The target is an Lrp/AsnC family transcription regulator / TrkA domain protein from Halobacteria. Its binding site is a stretch of strands and loops where hydrophobic side chains lie among charged ones, and the binder is a helical miniprotein of 87 residues.

Target sequence: MTYRPDEIDRRILYYLGANARDTSAPMIAEEVDVTPATVRNRINQLEESGIIRGYHTDINYEQSNGKVTTQFTCTAPVGKRSTFADKAAATPGIIHVRELLAGQDNLVITAVGEDTNDINRIAHQLSAAGLSIQREDIVIDERFQPYHRFAPEEDRAPSAVTDFQAVAGGGELVEFTVSETAGIAGMTLADAHREGLLPEKVLVVGIERDGSHITPNSDAEIEPGDLVSVFSPEALPEQLVTAFDSDTRSASEQA

Starting binder: RSRLLDFQLNLLTLEELMEIMLSLFDLLDKFSGDGGFIDPTTQEDVRKMYEKFYDGEDDPDYKEDLIEFIDELLEKLKEYLKKRRNR

All structures here are computed, as is every verdict on whether a mutation helps, harms or preserves binding; nothing is measured. Each trial is compared with the parent sequence, the best design up to that point.

Applied to the starting binder, glutamate 16 to aspartate, serine 23 to tyrosine and phenylalanine 31 to histidine are predicted to disfavor binding. The original residues touch target Lys201, Pro233 and Leu173, respectively. Tyrosine may crowd the proline, but the variant has no reliable pose to confirm this.

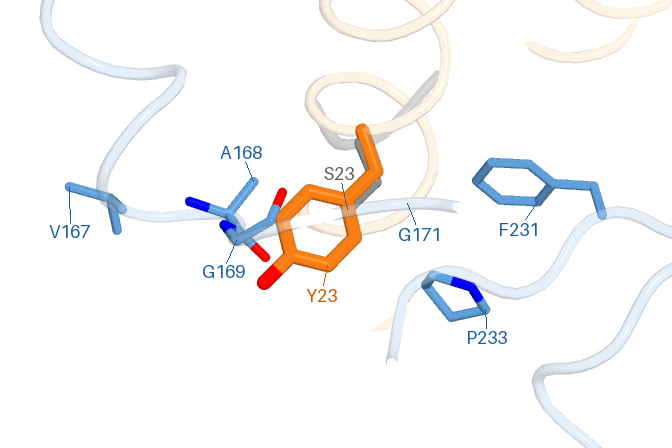
Serine 23 to tyrosine, laid onto the parent's pose near target Phe231 and Pro233, with the old side chain gray, the new one orange and target residues blue. The close-ups each come from a single predicted structure, whose polar contacts are dashed; the text counts only contacts that most of the models share.

With leucine 9 to phenylalanine and arginine 84 to glutamine, we'd expect weaker binding. Binder Leu9 rests against target Leu203, while Arg84 has no steady partner. The variant's placement is again uncertain, leaving the cause open.

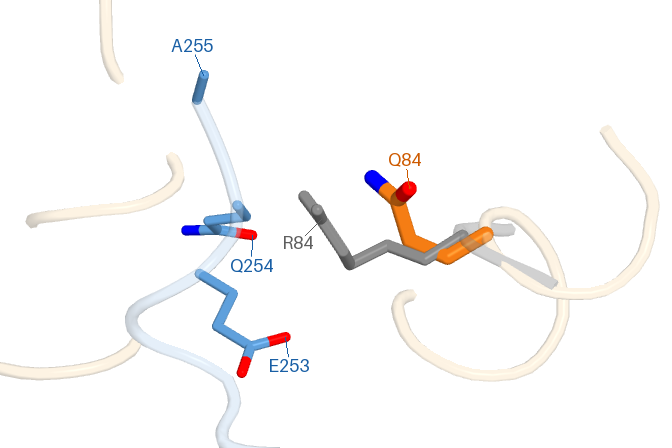
Arginine 84 to glutamine, laid onto the parent's pose near target Glu253, Gln254 and Ala255.

The binder with leucine 27 to phenylalanine is a stronger predicted hit. In the second helix, the new ring keeps leucine's contacts with target Leu173 and Phe231 and also reaches Gln165 and Val167, probably filling this largely hydrophobic patch better. The pose shifts, bringing binder Lys30 against target Val167 and binder Leu77 against target Val205 and Phe231. This becomes the parent sequence.

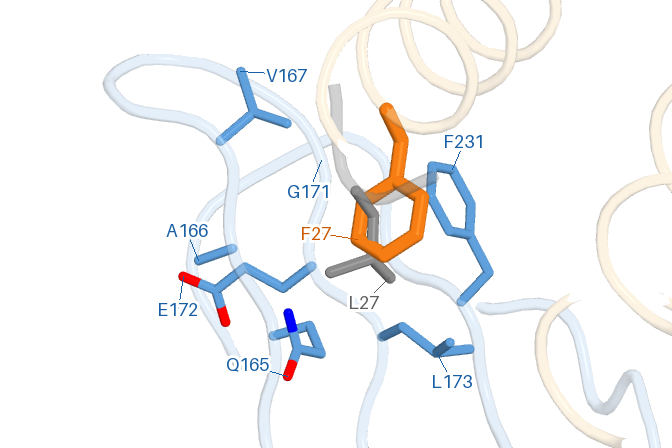
Leucine 27 to phenylalanine among target Gln165, Val167, Leu173 and Phe231.

Should the binder carry glutamine 8 to isoleucine, leucine 12 to asparagine and glutamate 19 to asparagine, its predicted affinity falls sharply. No dependable pose emerges. In the parent, Gln8 hydrogen-bonds to target His193 and the Val204 backbone, Leu12 touches target Glu200, and Glu19 forms a salt bridge with target Lys201. Isoleucine cannot make those hydrogen bonds, nor asparagine that bridge.

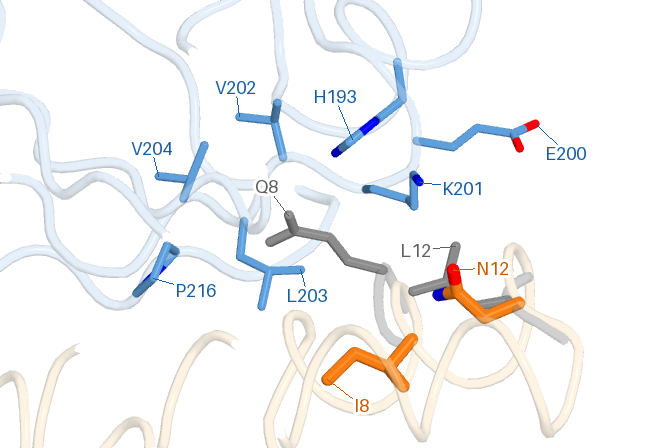
Glutamine 8 to isoleucine and leucine 12 to asparagine, laid onto the parent's pose near target His193, Glu200 and Val204.

Together, glutamate 16 to isoleucine, phenylalanine 27 to tyrosine and tyrosine 80 to phenylalanine disfavor binding in the model. Ile16 still touches target Lys201, but the pose shifts and Tyr27 loses target Gln165 and Val167. In the fourth helix, Phe80 lacks the hydroxyl that bonded to Gln165.

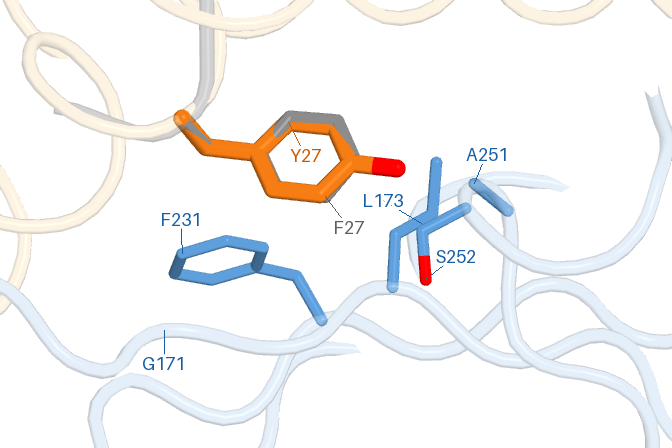
Phenylalanine 27 to tyrosine near target Leu173 and Phe231, with the old binder laid onto the new pose.

For leucine 12 to glutamate with glutamate 16 to aspartate, we'd expect weaker binding than the parent's. Asp16 gains a salt bridge to target Lys201, but Glu12 gives up the loop's contact at this position with target Glu200, perhaps through charge repulsion.

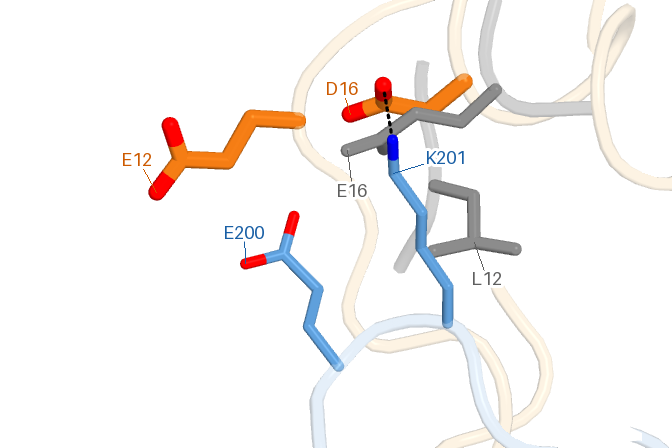
Leucine 12 to glutamate and glutamate 16 to aspartate beside target Glu200 and Lys201.

The binder with glutamine 8 to asparagine, glutamate 19 to methionine and phenylalanine 27 to tryptophan is a much weaker predicted hit. Trp27 keeps phenylalanine's partners, but the shorter Asn8 holds no steady contact, and Met19 cannot form the bridge to target Lys201. As the pose shifts, binder Phe7 leaves target Leu189, Asn217 and Ser218.

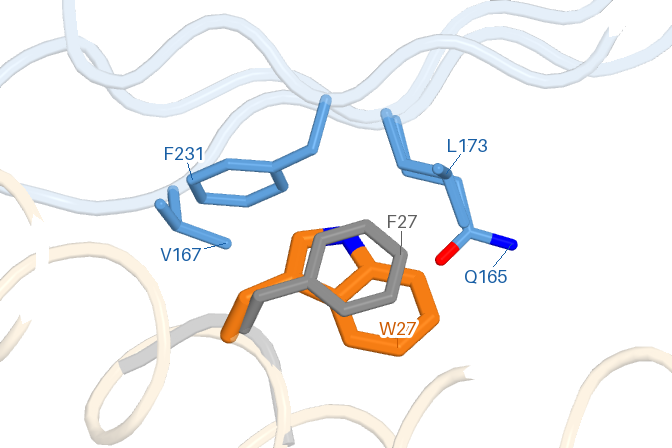
Phenylalanine 27 to tryptophan among target Gln165, Val167, Leu173 and Phe231, with the old binder laid onto the new pose.

If the binder carries aspartate 29 to glutamate, lysine 30 to valine and arginine 84 to lysine, its predicted affinity holds about steady. Position 29 has no steady partner either way, and Val30 keeps target Val167 while adding Ala102. Lys84 preserves the salt bridge to target Asp163 and hydrogen bond to Gln165 that arginine makes in the current pose. The parent sequence stays.

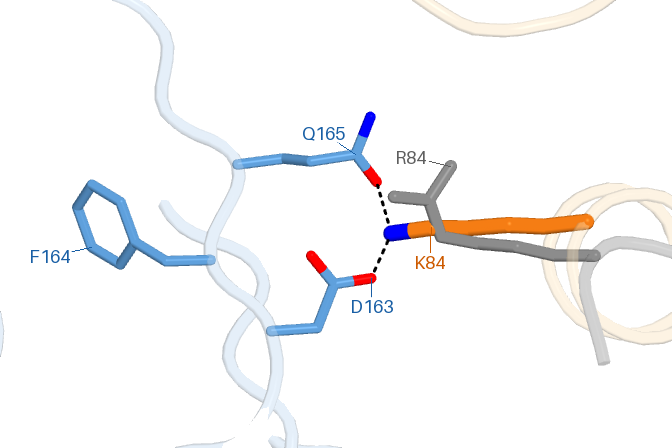
Arginine 84 to lysine beside target Asp163 and Gln165.

On its own, arginine 84 to asparagine is predicted to disfavor binding. The short, neutral amide loses the bridge to target Asp163 and only grazes Gln165, and the pose shifts. This position appears to need both reach and positive charge.

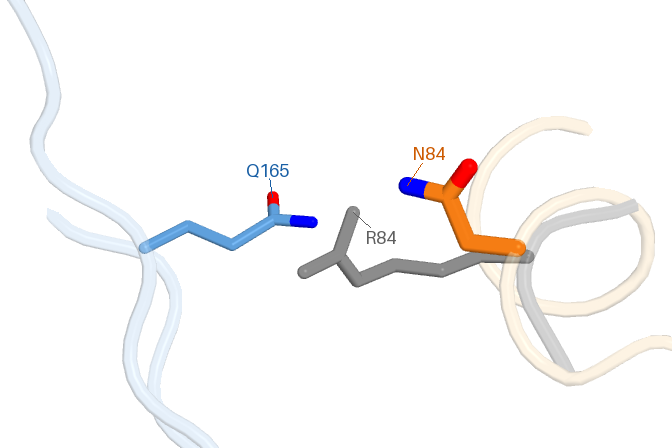
Arginine 84 to asparagine near target Gln165, with the old binder laid onto the new pose.

With leucine 9 to tyrosine, glutamate 16 to isoleucine and lysine 30 to methionine, we'd expect far weaker binding. Tyr9 hardly meets target Leu203, while Ile16 and Met30 keep target Lys201 and Val167. Binder Leu74 and Leu77 lose target Leu203 and Phe231, respectively. A ring may fit poorly at position 9, though neither aromatic mutation there is tested alone.

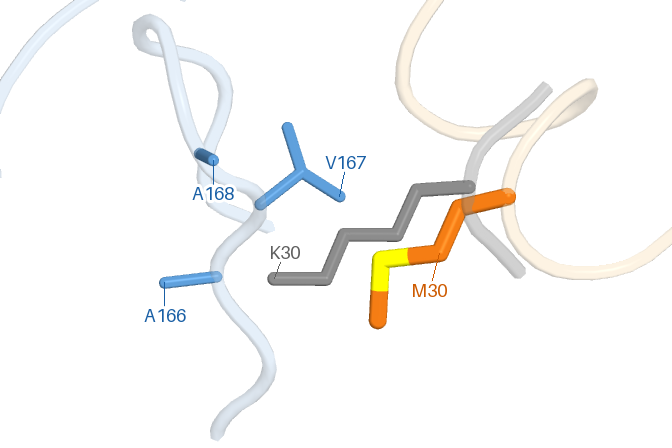
Lysine 30 to methionine beside target Ala166, Val167 and Ala168.

The binder with phenylalanine 27 to tyrosine, lysine 78 to arginine and arginine 85 to lysine is a weaker predicted hit. Tyr27 hydrogen-bonds to target Gln165 but again loses Val167, and Arg78 bonds to the target's Val205 backbone. Lys85 keeps the bridges to target Glu175 and Glu208 but drops the hydrogen bond to Ser229. In this shifted pose, the new bonds apparently fail to offset the losses.

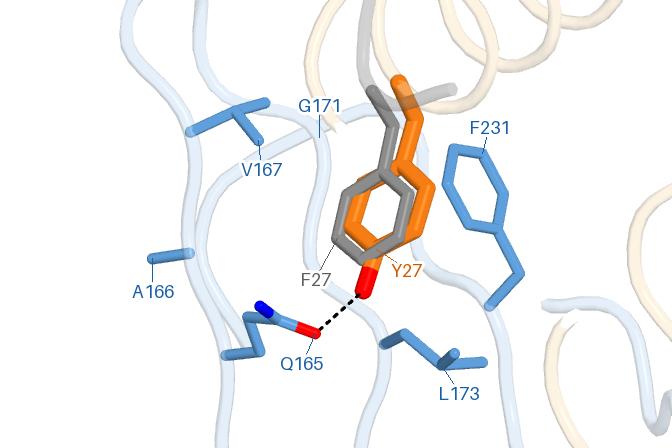
Phenylalanine 27 to tyrosine among target Gln165, Val167, Leu173 and Phe231.

Should the binder carry phenylalanine 27 to methionine, its predicted affinity falls. Methionine touches target Gly171 and Phe231 but loses Gln165, Val167 and Leu173, and the pose moves. Like leucine, it seems to cover the patch less well than the phenyl ring.

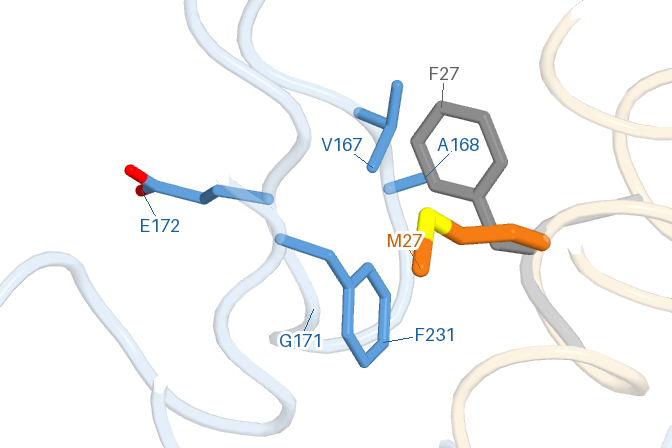
Phenylalanine 27 to methionine near target Gly171 and Phe231, with the old binder laid onto the new pose.

Applied to the parent sequence, leucine 74 to tyrosine and arginine 85 to asparagine disfavor computed binding. Tyr74 trades target Leu203 for Val205. Asn85 loses the links to target Glu175, Glu208 and Ser229, plausibly a cost of removing positive charge from an acidic patch.

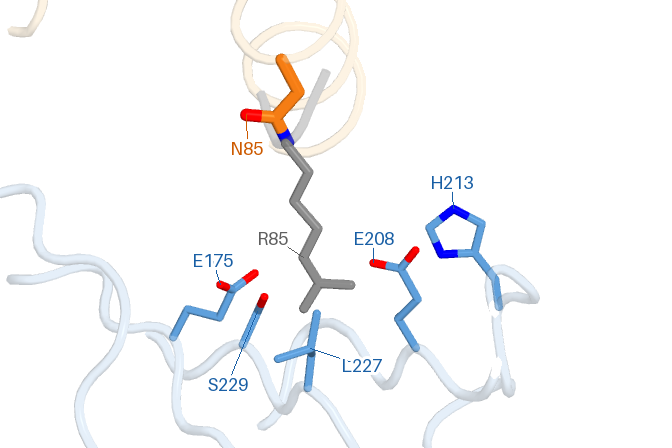
Arginine 85 to asparagine near target Glu175, Glu208 and Ser229.

For leucine 4 to alanine with serine 23 to alanine, we'd expect stronger binding. Ala4 moves from target Thr215 and Pro216 to Asn217. Ala23 gives up a hydrogen bond to the target's Pro233 backbone but stays against Phe231 and Pro233, nonpolar neighbors that may suit a methyl group. Binder Gln8 swaps the target's Val204 backbone for hydrogen bonds to the Glu200 and Val202 backbone. Both mutations enter the parent sequence.

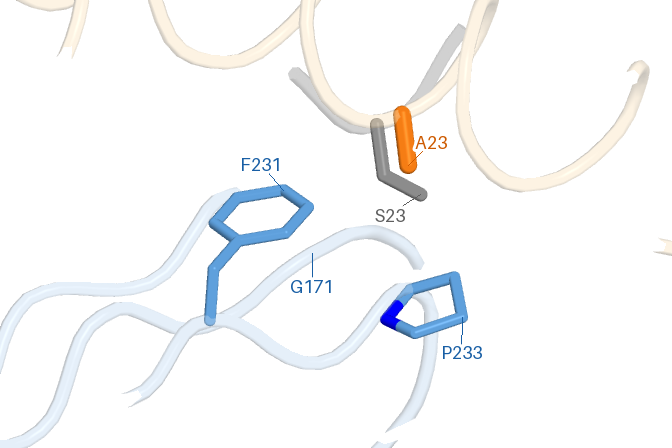
Serine 23 to alanine beside target Gly171, Phe231 and Pro233.

The binder with leucine 5 to alanine and alanine 23 to serine is a weaker predicted hit. Ala5 loses light contacts with target Leu203 and Val205, while Ser23 keeps alanine's partners. Binder Gln8 loses target His193 and the Glu200 backbone. The result fits a preference for alanine at position 23, but the Leu5 mutation could also explain it.

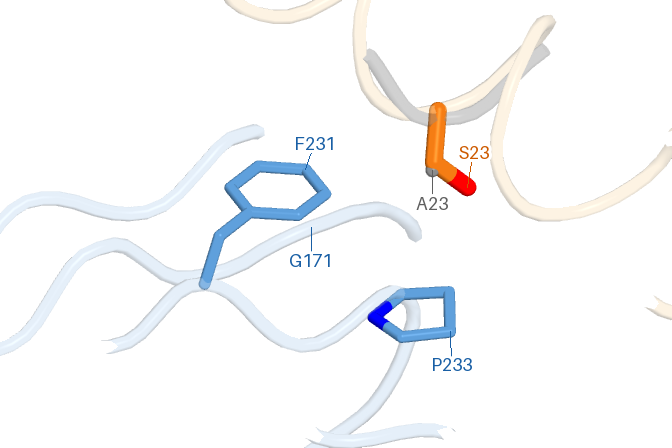
Alanine 23 to serine beside target Gly171, Phe231 and Pro233.

If the binder carries glutamate 19 to leucine and arginine 84 to tyrosine, its predicted affinity drops steeply. The salt bridges to target Lys201 and Asp163 both disappear. In a shifted pose, Tyr84 meets target Arg249, Ala251 and Gln254 instead, and binder Phe27 loses target Gln165 and Val167.

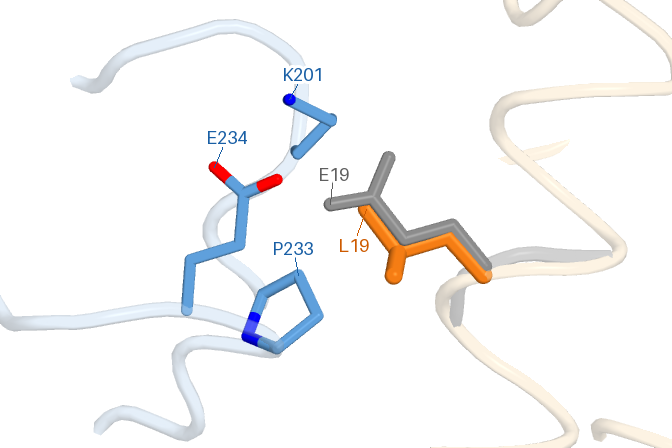
Glutamate 19 to leucine near target Lys201, Pro233 and Glu234, with the old binder laid onto the new pose.

Together, glutamate 16 to aspartate, aspartate 26 to threonine and leucine 81 to isoleucine are predicted to favor binding. Asp16 bridges to target Lys201, Thr26 settles against the target's loop at Gly169 and Gly170, and Ile81 moves from target Ser229 to the more hydrophobic Leu173. Binder Phe31 also gains target Val167. Asp16 appeared in weaker variants too, and no mutation here can be credited alone. All three are kept.

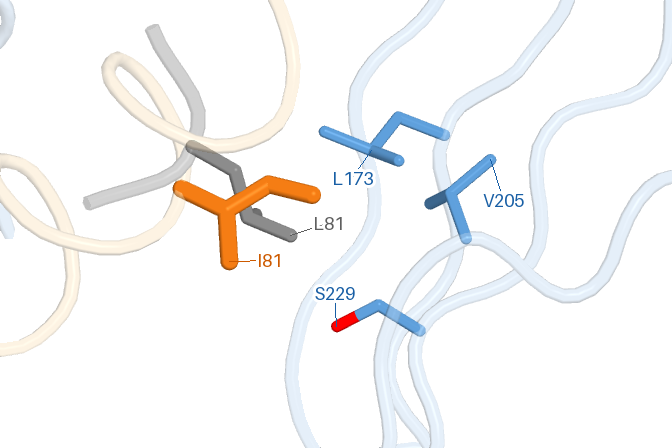
Leucine 81 to isoleucine near target Leu173, Val205 and Ser229.

This last variant is the best overall, with a confidently modelled interface and far stronger predicted binding than the start. It carries Ala4, Asp16, Ala23, Thr26, Phe27 and Ile81.

Final binder: RSRALDFQLNLLTLEDLMEIMLALFTFLDKFSGDGGFIDPTTQEDVRKMYEKFYDGEDDPDYKEDLIEFIDELLEKLKEYIKKRRNR

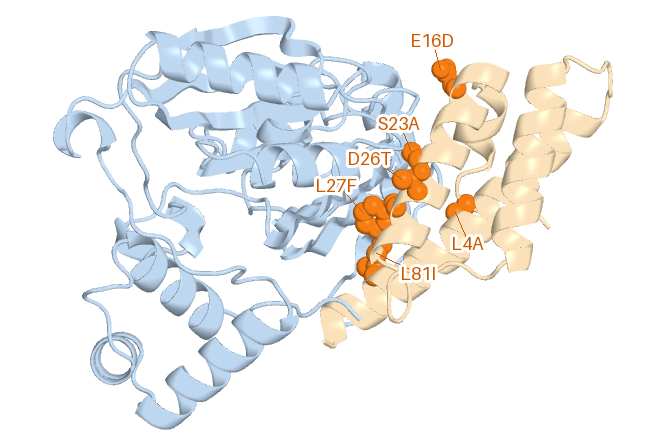
The final complex, with the target pale blue, the binder pale orange and side chains that differ from the start as orange spheres.

Against this target, the predictions favor a hydrophobic center with polar anchors around it. The clearest preferences are phenylalanine at binder position 27, covering target Val167, Leu173 and Phe231, and a long, positive side chain at 84, reaching target Asp163 and Gln165. Leucine or methionine at 27 and asparagine at 84 fare worse.

Evidence from combined mutations is less certain. It favors keeping binder Gln8 for hydrogen bonds to the target backbone, acidic residues at 16 and 19 beside target Lys201, and Arg85 facing target Glu175 and Glu208. A small Ala23 and aliphatic residues at 74, 77 and 81 complete the modelled hydrophobic face. The predictions argue against bulky rings at binder positions 9 and 23, tyrosine at 27, an acid at 12, and removing the charge at 19 or 85.